# Reading a Nanobody Interface on a High-Potential Iron-Sulfur Protein

## The starting design and how it sits

The target is the high-potential iron-sulfur protein, a small electron carrier that holds an iron-sulfur cluster; the sequence shown may be one domain of it. The binder is a nanobody, and both chains are numbered sequentially from their first residue.

Target: MNSQNRINRRKFLKLGVAAGGSAIAMTAIPINLVASDEVAMDEPLAQAMGYVKDAATVDTGKFPKRAGEAGAKQFCNNCALYAGEVDAETAPCSIFQNRLVRGAGWCNAWVAKA

Starting design: QVQLQESGGGLVQAGGSLRLSCAASGSTDGIFYMGWYRQAPGKQRELVAHSITGFPPFYADSVKGRFTISRDNAKNTVYLQMNSLKPEDTAVYYCNALQLTSDGRVRRYWGQGTQVTVSS

Here is the predicted structure of the unmutated complex.
């Protein structure tokens, strides 16, 4: 886990679009993405909200919201604040100014999707 | 720099209602989270409900439908309306707040607690 603008994964490469009208064939050319900021577990807001990248590691003595059977079902990927599909490895979270959180993670702001 | 003061606890019969208040005073700018926790004797502290500015409230399953968290921004006060109280709601109730300061730090505050006792 790195703090700055790390390049997360190269899933797409950006291709300069060829001038050629609307007949451009469908291309699988990946786009070079500049890494989005991923929330670090040691930053002040993450520590205060108990953000962890693996929900199984939550200290439920400190964050009792995740204790018990109901709490153990809480993950970022089923949180209303997670702006991604349930199977996305990471997605923006509005608590962290739309920076990326891990879908398998958790924080104390968790709230069920409607 | 922030002080939290709970009030509104007391003794009530099962089925009754109480309204807890938590007033924040001091340098309250940047408070974005306020929550109610409770701790019964011999038990671990548990989250009851919380409010995050701009987001839907959260309620523990054990209180959902019976308790309502609300906020009065003019008074810097958060409330917990507790209806249909049960003996298992007996606990000391604590207010908690998080403040994001202008330098990017987050500060946590706790109140002293208010006792709620529900008799059968």
């Amino acid at each position: 886990m790195n703090s700055q603008n790390r390049i997360n994964r190269r899933k797409f490469l950006k291709l300069g679009v060829a001038a050629g009208g609307s007949a451009i064939a469908m291309t699988a050319i990946p786009i070079n993405l500049v890494a989005s900021d991923e929330v670090a577990m040691d930053e002040p807001l993450a520590q205060a909200m108990g953000y962890v990248k693996d929900a199984a590691t939550v200290d439920t003595g400190k964050f009792p919201k995740r204790a018990g059977e109901a709490g153990a079902k809480q993950f970022c990927n089923n949180c209303a604040l997670y702006a991604g599909e349930v199977d996305a490895e990471t997605a923006p979270c509005s608590i962290f100014q739309n920076r990326l959180v891990r879908g398998a993670g958790w924080c104390n702001a968790w709230v069920a999707k409607a | 720099q922030v002080q939290l003061q709970e009030s509104g606890g007391g003794l009530v019969q099962a089925g009754g209602s109480l309204r807890l208040s938590c007033a924040a005073s001091g340098s309250t700018d940047g408070i974005f989270y306020m929550g109610w926790y409770r701790q019964a004797p011999g038990k671990q502290r548990e989250l009851v409900a919380h409010s995050i500015t701009g987001f839907p409230p959260f309620y523990a399953d054990s209180v959902k439908g019976r308790f309502t968290i609300s906020r009065d921004n003019a008074k810097n006060t958060v409330y917990l309306q507790m209806n249909s109280l049960k003996p298992e709601d007996t606990a000391v109730y604590y207010c908690n707040a998080l403040q994001l300061t202008s330098d990017g730090r987050v500060r946590r505050y706790w109140g002293q607690g208010t006792q709620v006792t529900v008799s059968s």

All the structures and rankings below are computer predictions, not laboratory measurements.

In the starting model, the binder's CDR2 covers much of the site. Phe55 packs against the target's Leu81, Ser94 and Ile95, Ile52 against Ile95 and Ala109, and Phe58 against Lys65 and Trp110. His50 hydrogen-bonds to Lys65. From CDR1, Phe32 packs on Leu45 and Tyr33 hydrogen-bonds to Asn108. In CDR3, Leu98 and Val106 lie against a greasy patch around Ala48, where Arg108 also hydrogen-bonds to the backbone. Framework residues Tyr37 and Leu47 rest on Pro64 and Lys65.

This design is the first baseline. Each variant is compared with the baseline of its moment, and replaces it only if it ranks better.

## CDR2 and CDR1 across the loops

The first variant carries p.Phe55Tyr, which adds a hydroxyl to a ring in CDR2. It ranks worse than the baseline, which stays. Phe55 packs on the target's Leu81, Ser94 and Ile95; the model finds no reliable placement for Tyr55, so its contacts cannot be read. A plausible reason is that the added polar group suits this largely greasy contact poorly.

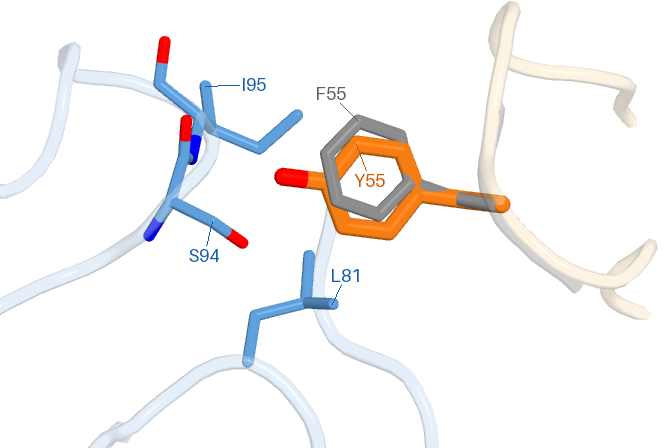
Close-up of p.Phe55Tyr laid onto the earlier design's pose, with the old side chain gray, the new one orange, and target residues Leu81, Ser94 and Ile95 blue. In every panel, a dashed line is a polar contact in that particular model; the text counts only contacts that most of the models share.

The next variant, p.Tyr33Asp, puts a small acidic side chain in CDR1. It is far more likely to bind, by the model, and becomes the baseline. The hydrogen bond from Tyr33 to the target's Asn108 disappears, and Asp33 makes no lasting contact of its own. Its neighbors do more: Phe32 now also packs on Met49, and His50 bonds to the backbone of Asn108. Perhaps the smaller side chain gives them room to settle.

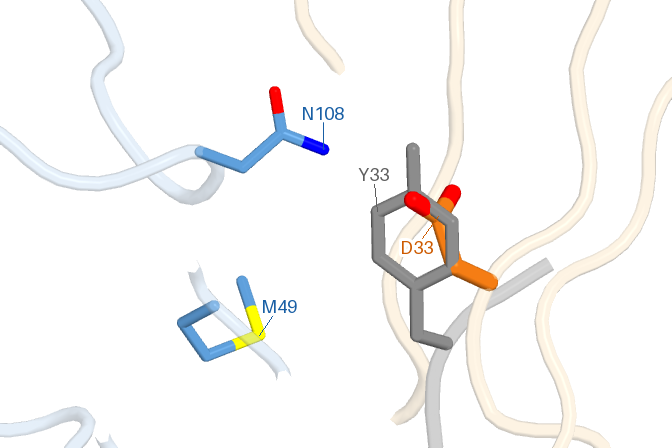
Close-up of p.Tyr33Asp with target residues Met49 and Asn108.

With Asp33 in place, p.Pro57Gly swaps a rigid CDR2 residue for the most flexible one. This variant scores far below the baseline and is dropped. Pro57 only grazes the target's Val111, and the glycine version has no dependable pose. Since so little direct contact is at stake, the loss may come from a looser loop.

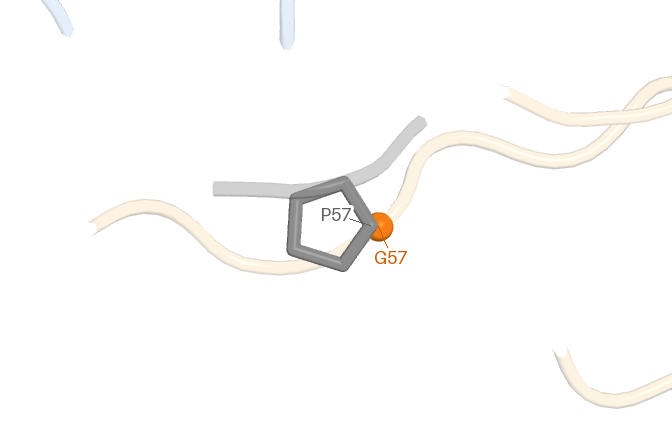
Close-up of p.Pro57Gly, with no target residue close enough to be drawn.

## CDR3 and the Lys65–Trp110 patch

Two CDR3 mutations come together here: p.Leu98Phe and p.Arg108Tyr. The pair is predicted to bind much worse, and the baseline holds. In this comparison, Leu98 has no lasting target contact and Arg108 merely brushes Phe63; neither replacement is placed with confidence. Added aromatic bulk may disturb the loop, but the pair cannot show which mutation matters.

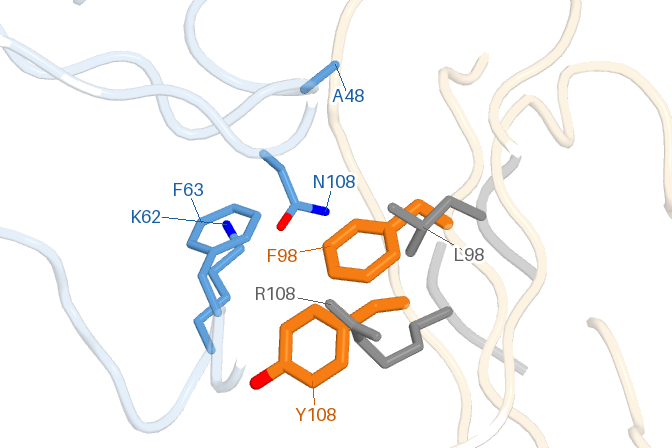
Close-up of p.Leu98Phe and p.Arg108Tyr, with target residues Ala48, Lys62, Phe63 and Asn108.

Back in CDR2, p.Phe58Glu replaces an aromatic ring with an acid. It is far inferior by the score and is not kept. Phe58 packs on the target's Lys65 and Trp110. Glutamate might be expected to appeal to the positively charged lysine, yet its pose is uncertain. The likely problem is the missing ring, which a charge does not replace beside Trp110.

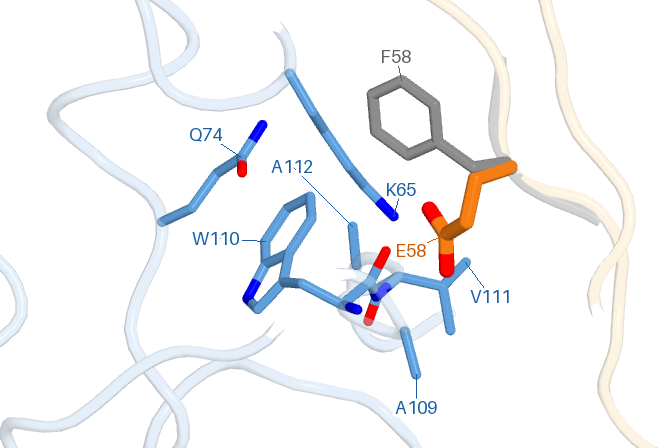
Close-up of p.Phe58Glu laid onto the earlier design's pose, with target residues including Lys65, Trp110 and Val111.

In CDR3, p.Arg107Tyr trades a positive charge for an aromatic side chain. The variant ranks far better, and Tyr107 joins Asp33 in the baseline. Neither Arg107 nor Tyr107 makes a lasting contact with the target, so the contacts do not explain the gain. An indirect effect on the loop is possible, but the model does not show one.

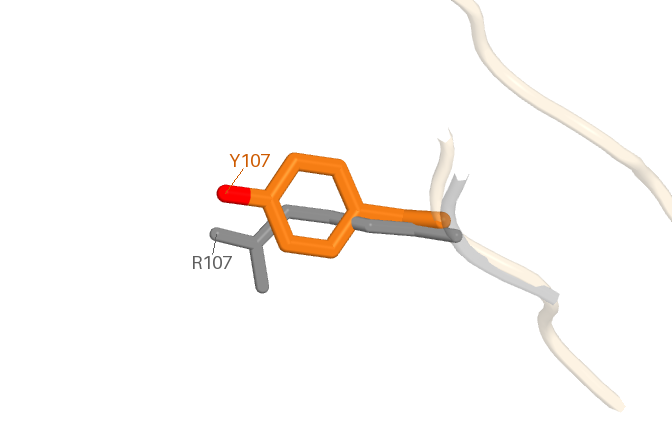
Close-up of p.Arg107Tyr, the old binder laid onto the new pose, with no target residue close enough to be drawn.

## CDR1, CDR2 and the Ala48 patch

One variant pairs p.Asp33Met in CDR1 with p.Phe58Val in CDR2. By the model it is much less likely to bind, so both mutations are set aside. Asp33 just touches Met49 of the target, while Phe58 covers Lys65 and Trp110. Neither new side chain has a trustworthy position. Valine's lack of an aromatic ring may hurt, though the methionine could share the blame.

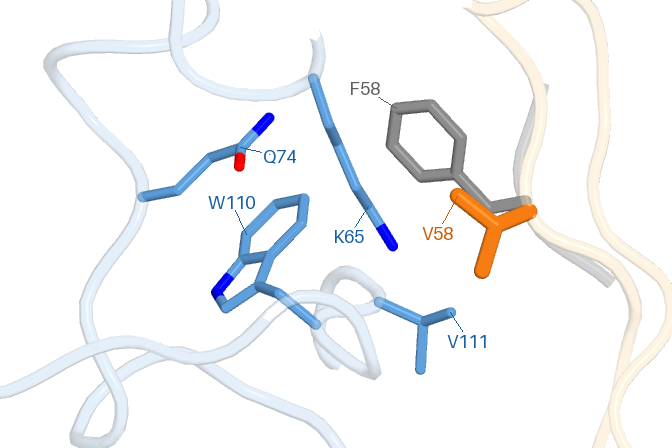
Close-up of p.Phe58Val laid onto the earlier design's pose, with target residues Lys65, Gln74, Trp110 and Val111.

Now p.Phe55Tyr returns, this time on a baseline with Asp33 and Tyr107. It ranks far worse and is again left out. Here the pose is readable: Tyr55 still packs on the target's Leu81, Ser94 and Ile95, and even gains a hydrogen bond to Ser94. The contact list alone would suggest an improvement. One inference is that burying the hydroxyl costs more than this bond returns.

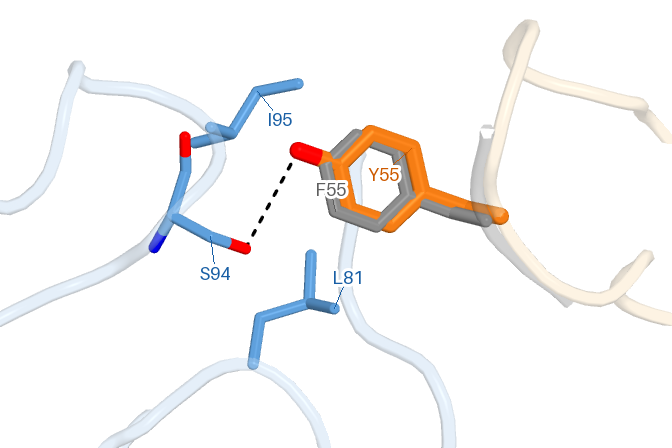
Close-up of p.Phe55Tyr with target residues Leu81, Ser94 and Ile95.

In CDR3, p.Arg108Asn shortens a charged side chain to a neutral one. The score is essentially unchanged, and the baseline keeps Arg108. The arginine hydrogen-bonds to the backbone of the target's Ala48, whereas Asn108 of the binder makes no lasting contact. That bond therefore seems to add little to the predicted binding.

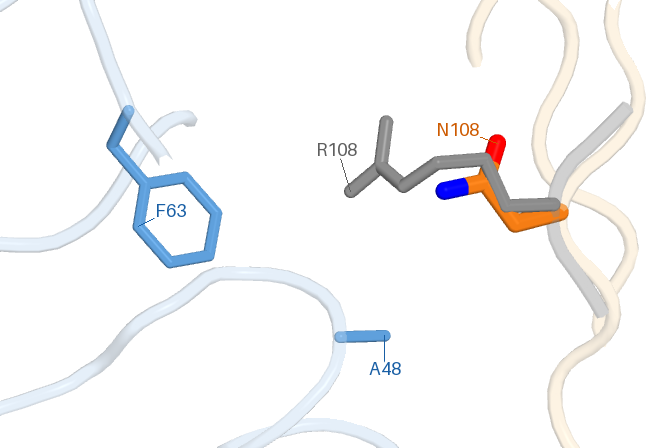
Close-up of p.Arg108Asn with target residues Ala48 and Phe63.

The following variant joins p.Pro57Arg in CDR2 to p.Val106Tyr in CDR3. It scores above the baseline, and both mutations are carried forward. Arg57 still only skims the target's Val111, as Pro57 did. Tyr106 packs on the same Pro44, Leu45 and Ala48 as Val106, and Leu98 now packs on Ala48 too, while Phe32 lets go of Leu45 and Met49. A larger aromatic side chain suits this greasy patch, but the gain cannot be assigned to either mutation.

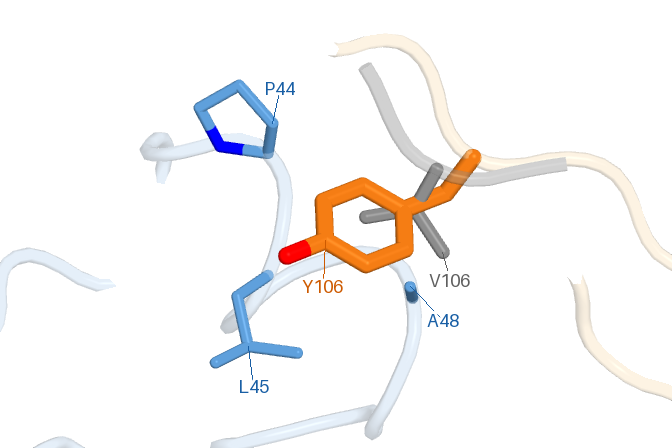
Close-up of p.Val106Tyr with target residues Pro44, Leu45 and Ala48.

## The CDR2 face, with CDR1 beside it

On this updated baseline, p.Asp33Trp is combined with p.Phe58Leu. The double variant is predicted to bind far worse and goes no further. Asp33 barely meets the target's Asn108, and Phe58 still lies on Lys65 and Trp110; the model commits to no position for Trp33 or Leu58. Leucine is greasy but not aromatic, which may matter beside Trp110, though bulky Trp33 could also be at fault.

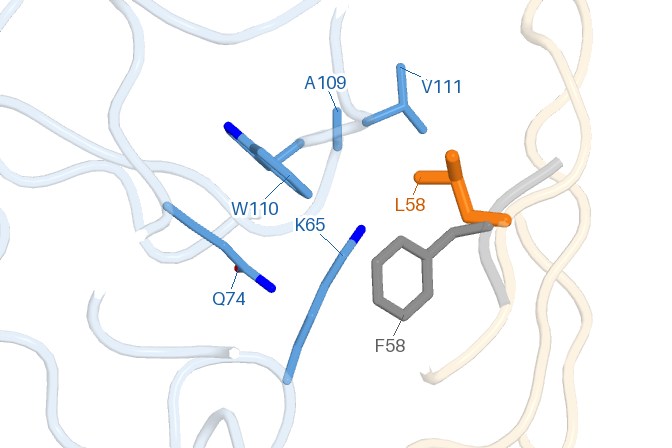
Close-up of p.Phe58Leu laid onto the earlier design's pose, with target residues including Lys65, Ala109 and Trp110.

Next, p.Phe55Leu and p.Phe58Ile replace both CDR2 rings with aliphatic side chains. The result is far inferior by the score, and both phenylalanines remain. They cover neighboring areas, Phe55 on the target's Leu81, Ser94 and Ile95 and Phe58 on Lys65 and Trp110. No firm pose emerges for the replacements. Losing aromatic surface is a reasonable explanation, but the two positions cannot be separated here.

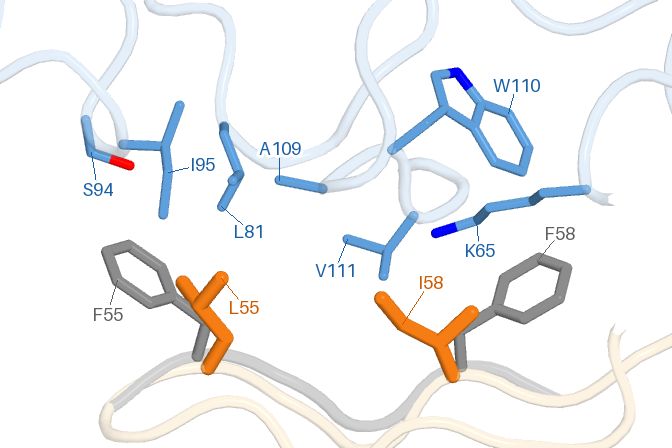
Close-up of p.Phe55Leu and p.Phe58Ile laid onto the earlier design's pose, with target residues including Lys65, Leu81, Ile95 and Trp110.

At the start of CDR2, p.His50Tyr brings in a larger side chain that can still hydrogen-bond. It ranks far below the baseline, so His50 stays. The histidine bonds to the target's Lys65 and to the backbone of Asn108; Tyr50 has no clear placement. Its extra size may not fit where His50 makes both bonds.

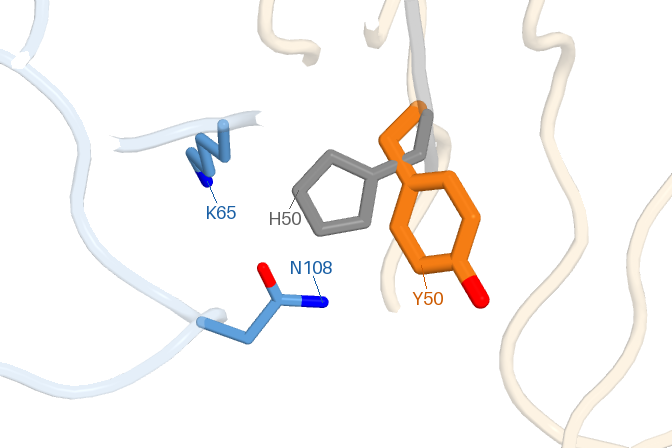
Close-up of p.His50Tyr laid onto the earlier design's pose, with target residues Lys65 and Asn108.

The mutation p.Phe58Pro is made alone, exchanging the ring for a compact, rigid residue. By the model, this variant is far less likely to bind, and it is rejected. Phe58 packs on the target's Lys65 and Trp110, while Pro58 cannot be placed reliably. As with glutamate, the missing aromatic ring is the simplest inference.

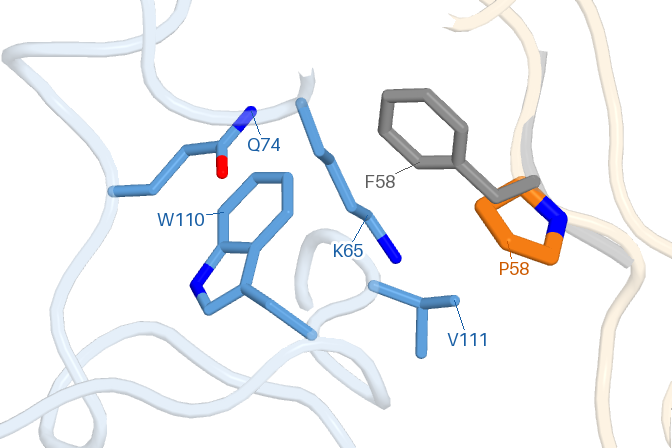
Close-up of p.Phe58Pro laid onto the earlier design's pose, with target residues Lys65, Gln74, Trp110 and Val111.

With p.Ile52Trp, a mid-sized greasy side chain becomes a very large one. The variant scores far worse, and Ile52 is retained. Isoleucine packs on the target's small Ala109, but the model offers no settled pose for Trp52. Tryptophan is probably too bulky for this spot.

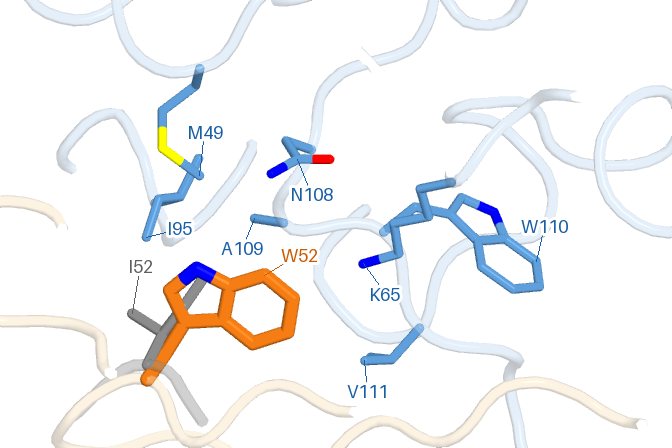
Close-up of p.Ile52Trp laid onto the earlier design's pose, with target residues including Ile95, Asn108, Ala109 and Trp110.

Finally for this face, p.Phe55Pro removes the ring at position 55. It is predicted to bind much worse, and the baseline is unchanged. Phe55 packs on the target's Leu81, Ser94 and Ile95; Pro55 keeps no lasting contact with any of them. The small proline probably cannot cover the surface that the ring does.

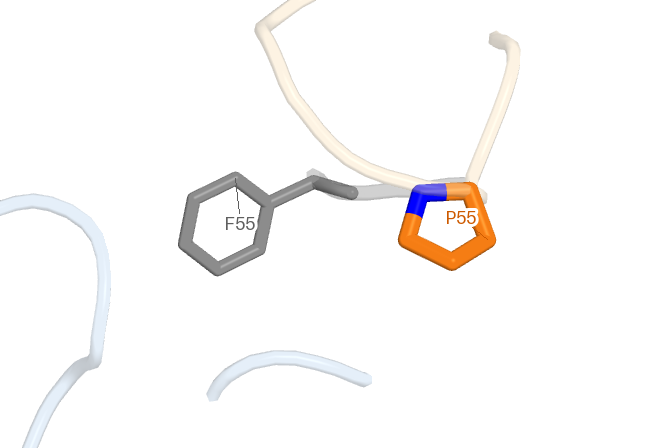
Close-up of p.Phe55Pro, the old binder laid onto the new pose, with no target residue close enough to be drawn.

## The final complex

The best design overall carries p.Tyr33Asp, p.Pro57Arg, p.Val106Tyr and p.Arg107Tyr. It ranks far better than the starting design, and its interface is modelled with confidence.

Final design: QVQLQESGGGLVQAGGSLRLSCAASGSTDGIFDMGWYRQAPGKQRELVAHSITGFPRFYADSVKGRFTISRDNAKNTVYLQMNSLKPEDTAVYYCNALQLTSDGRYYRYWGQGTQVTVSS

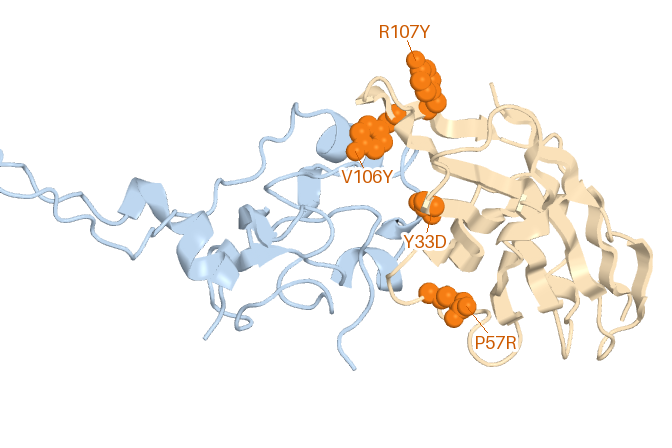
The whole final complex, with the target pale blue, the binder pale orange, and the side chains that differ from the start shown as orange spheres.

## What this target wants from a binder

The predictions favor a CDR2 that presents two phenylalanines. Phe55 covers the target's Leu81, Ser94 and Ile95, and neither an added hydroxyl nor proline is an adequate substitute. Phe58 covers Lys65 and Trp110, where glutamate and proline each fail alone; valine, leucine and isoleucine also fare badly, but only alongside other mutations. Between these rings, the predictions favor a mid-sized greasy Ile52 on Ala109 and a His50 that bonds to Lys65 and the backbone of Asn108. Much larger side chains are best avoided at both.

In CDR3, a greasy or aromatic residue at 106 suits Pro44, Leu45 and Ala48. Tyrosine there is promising, though it was tested only with Arg57. Glycine at 57 is one to avoid. Arg108 looks replaceable by asparagine, despite its bond to Ala48.

Two favored changes teach caution. Asp33 and Tyr107 each improve the prediction alone without a lasting target contact, so a contact list is a guide to the interface, not a full account of it.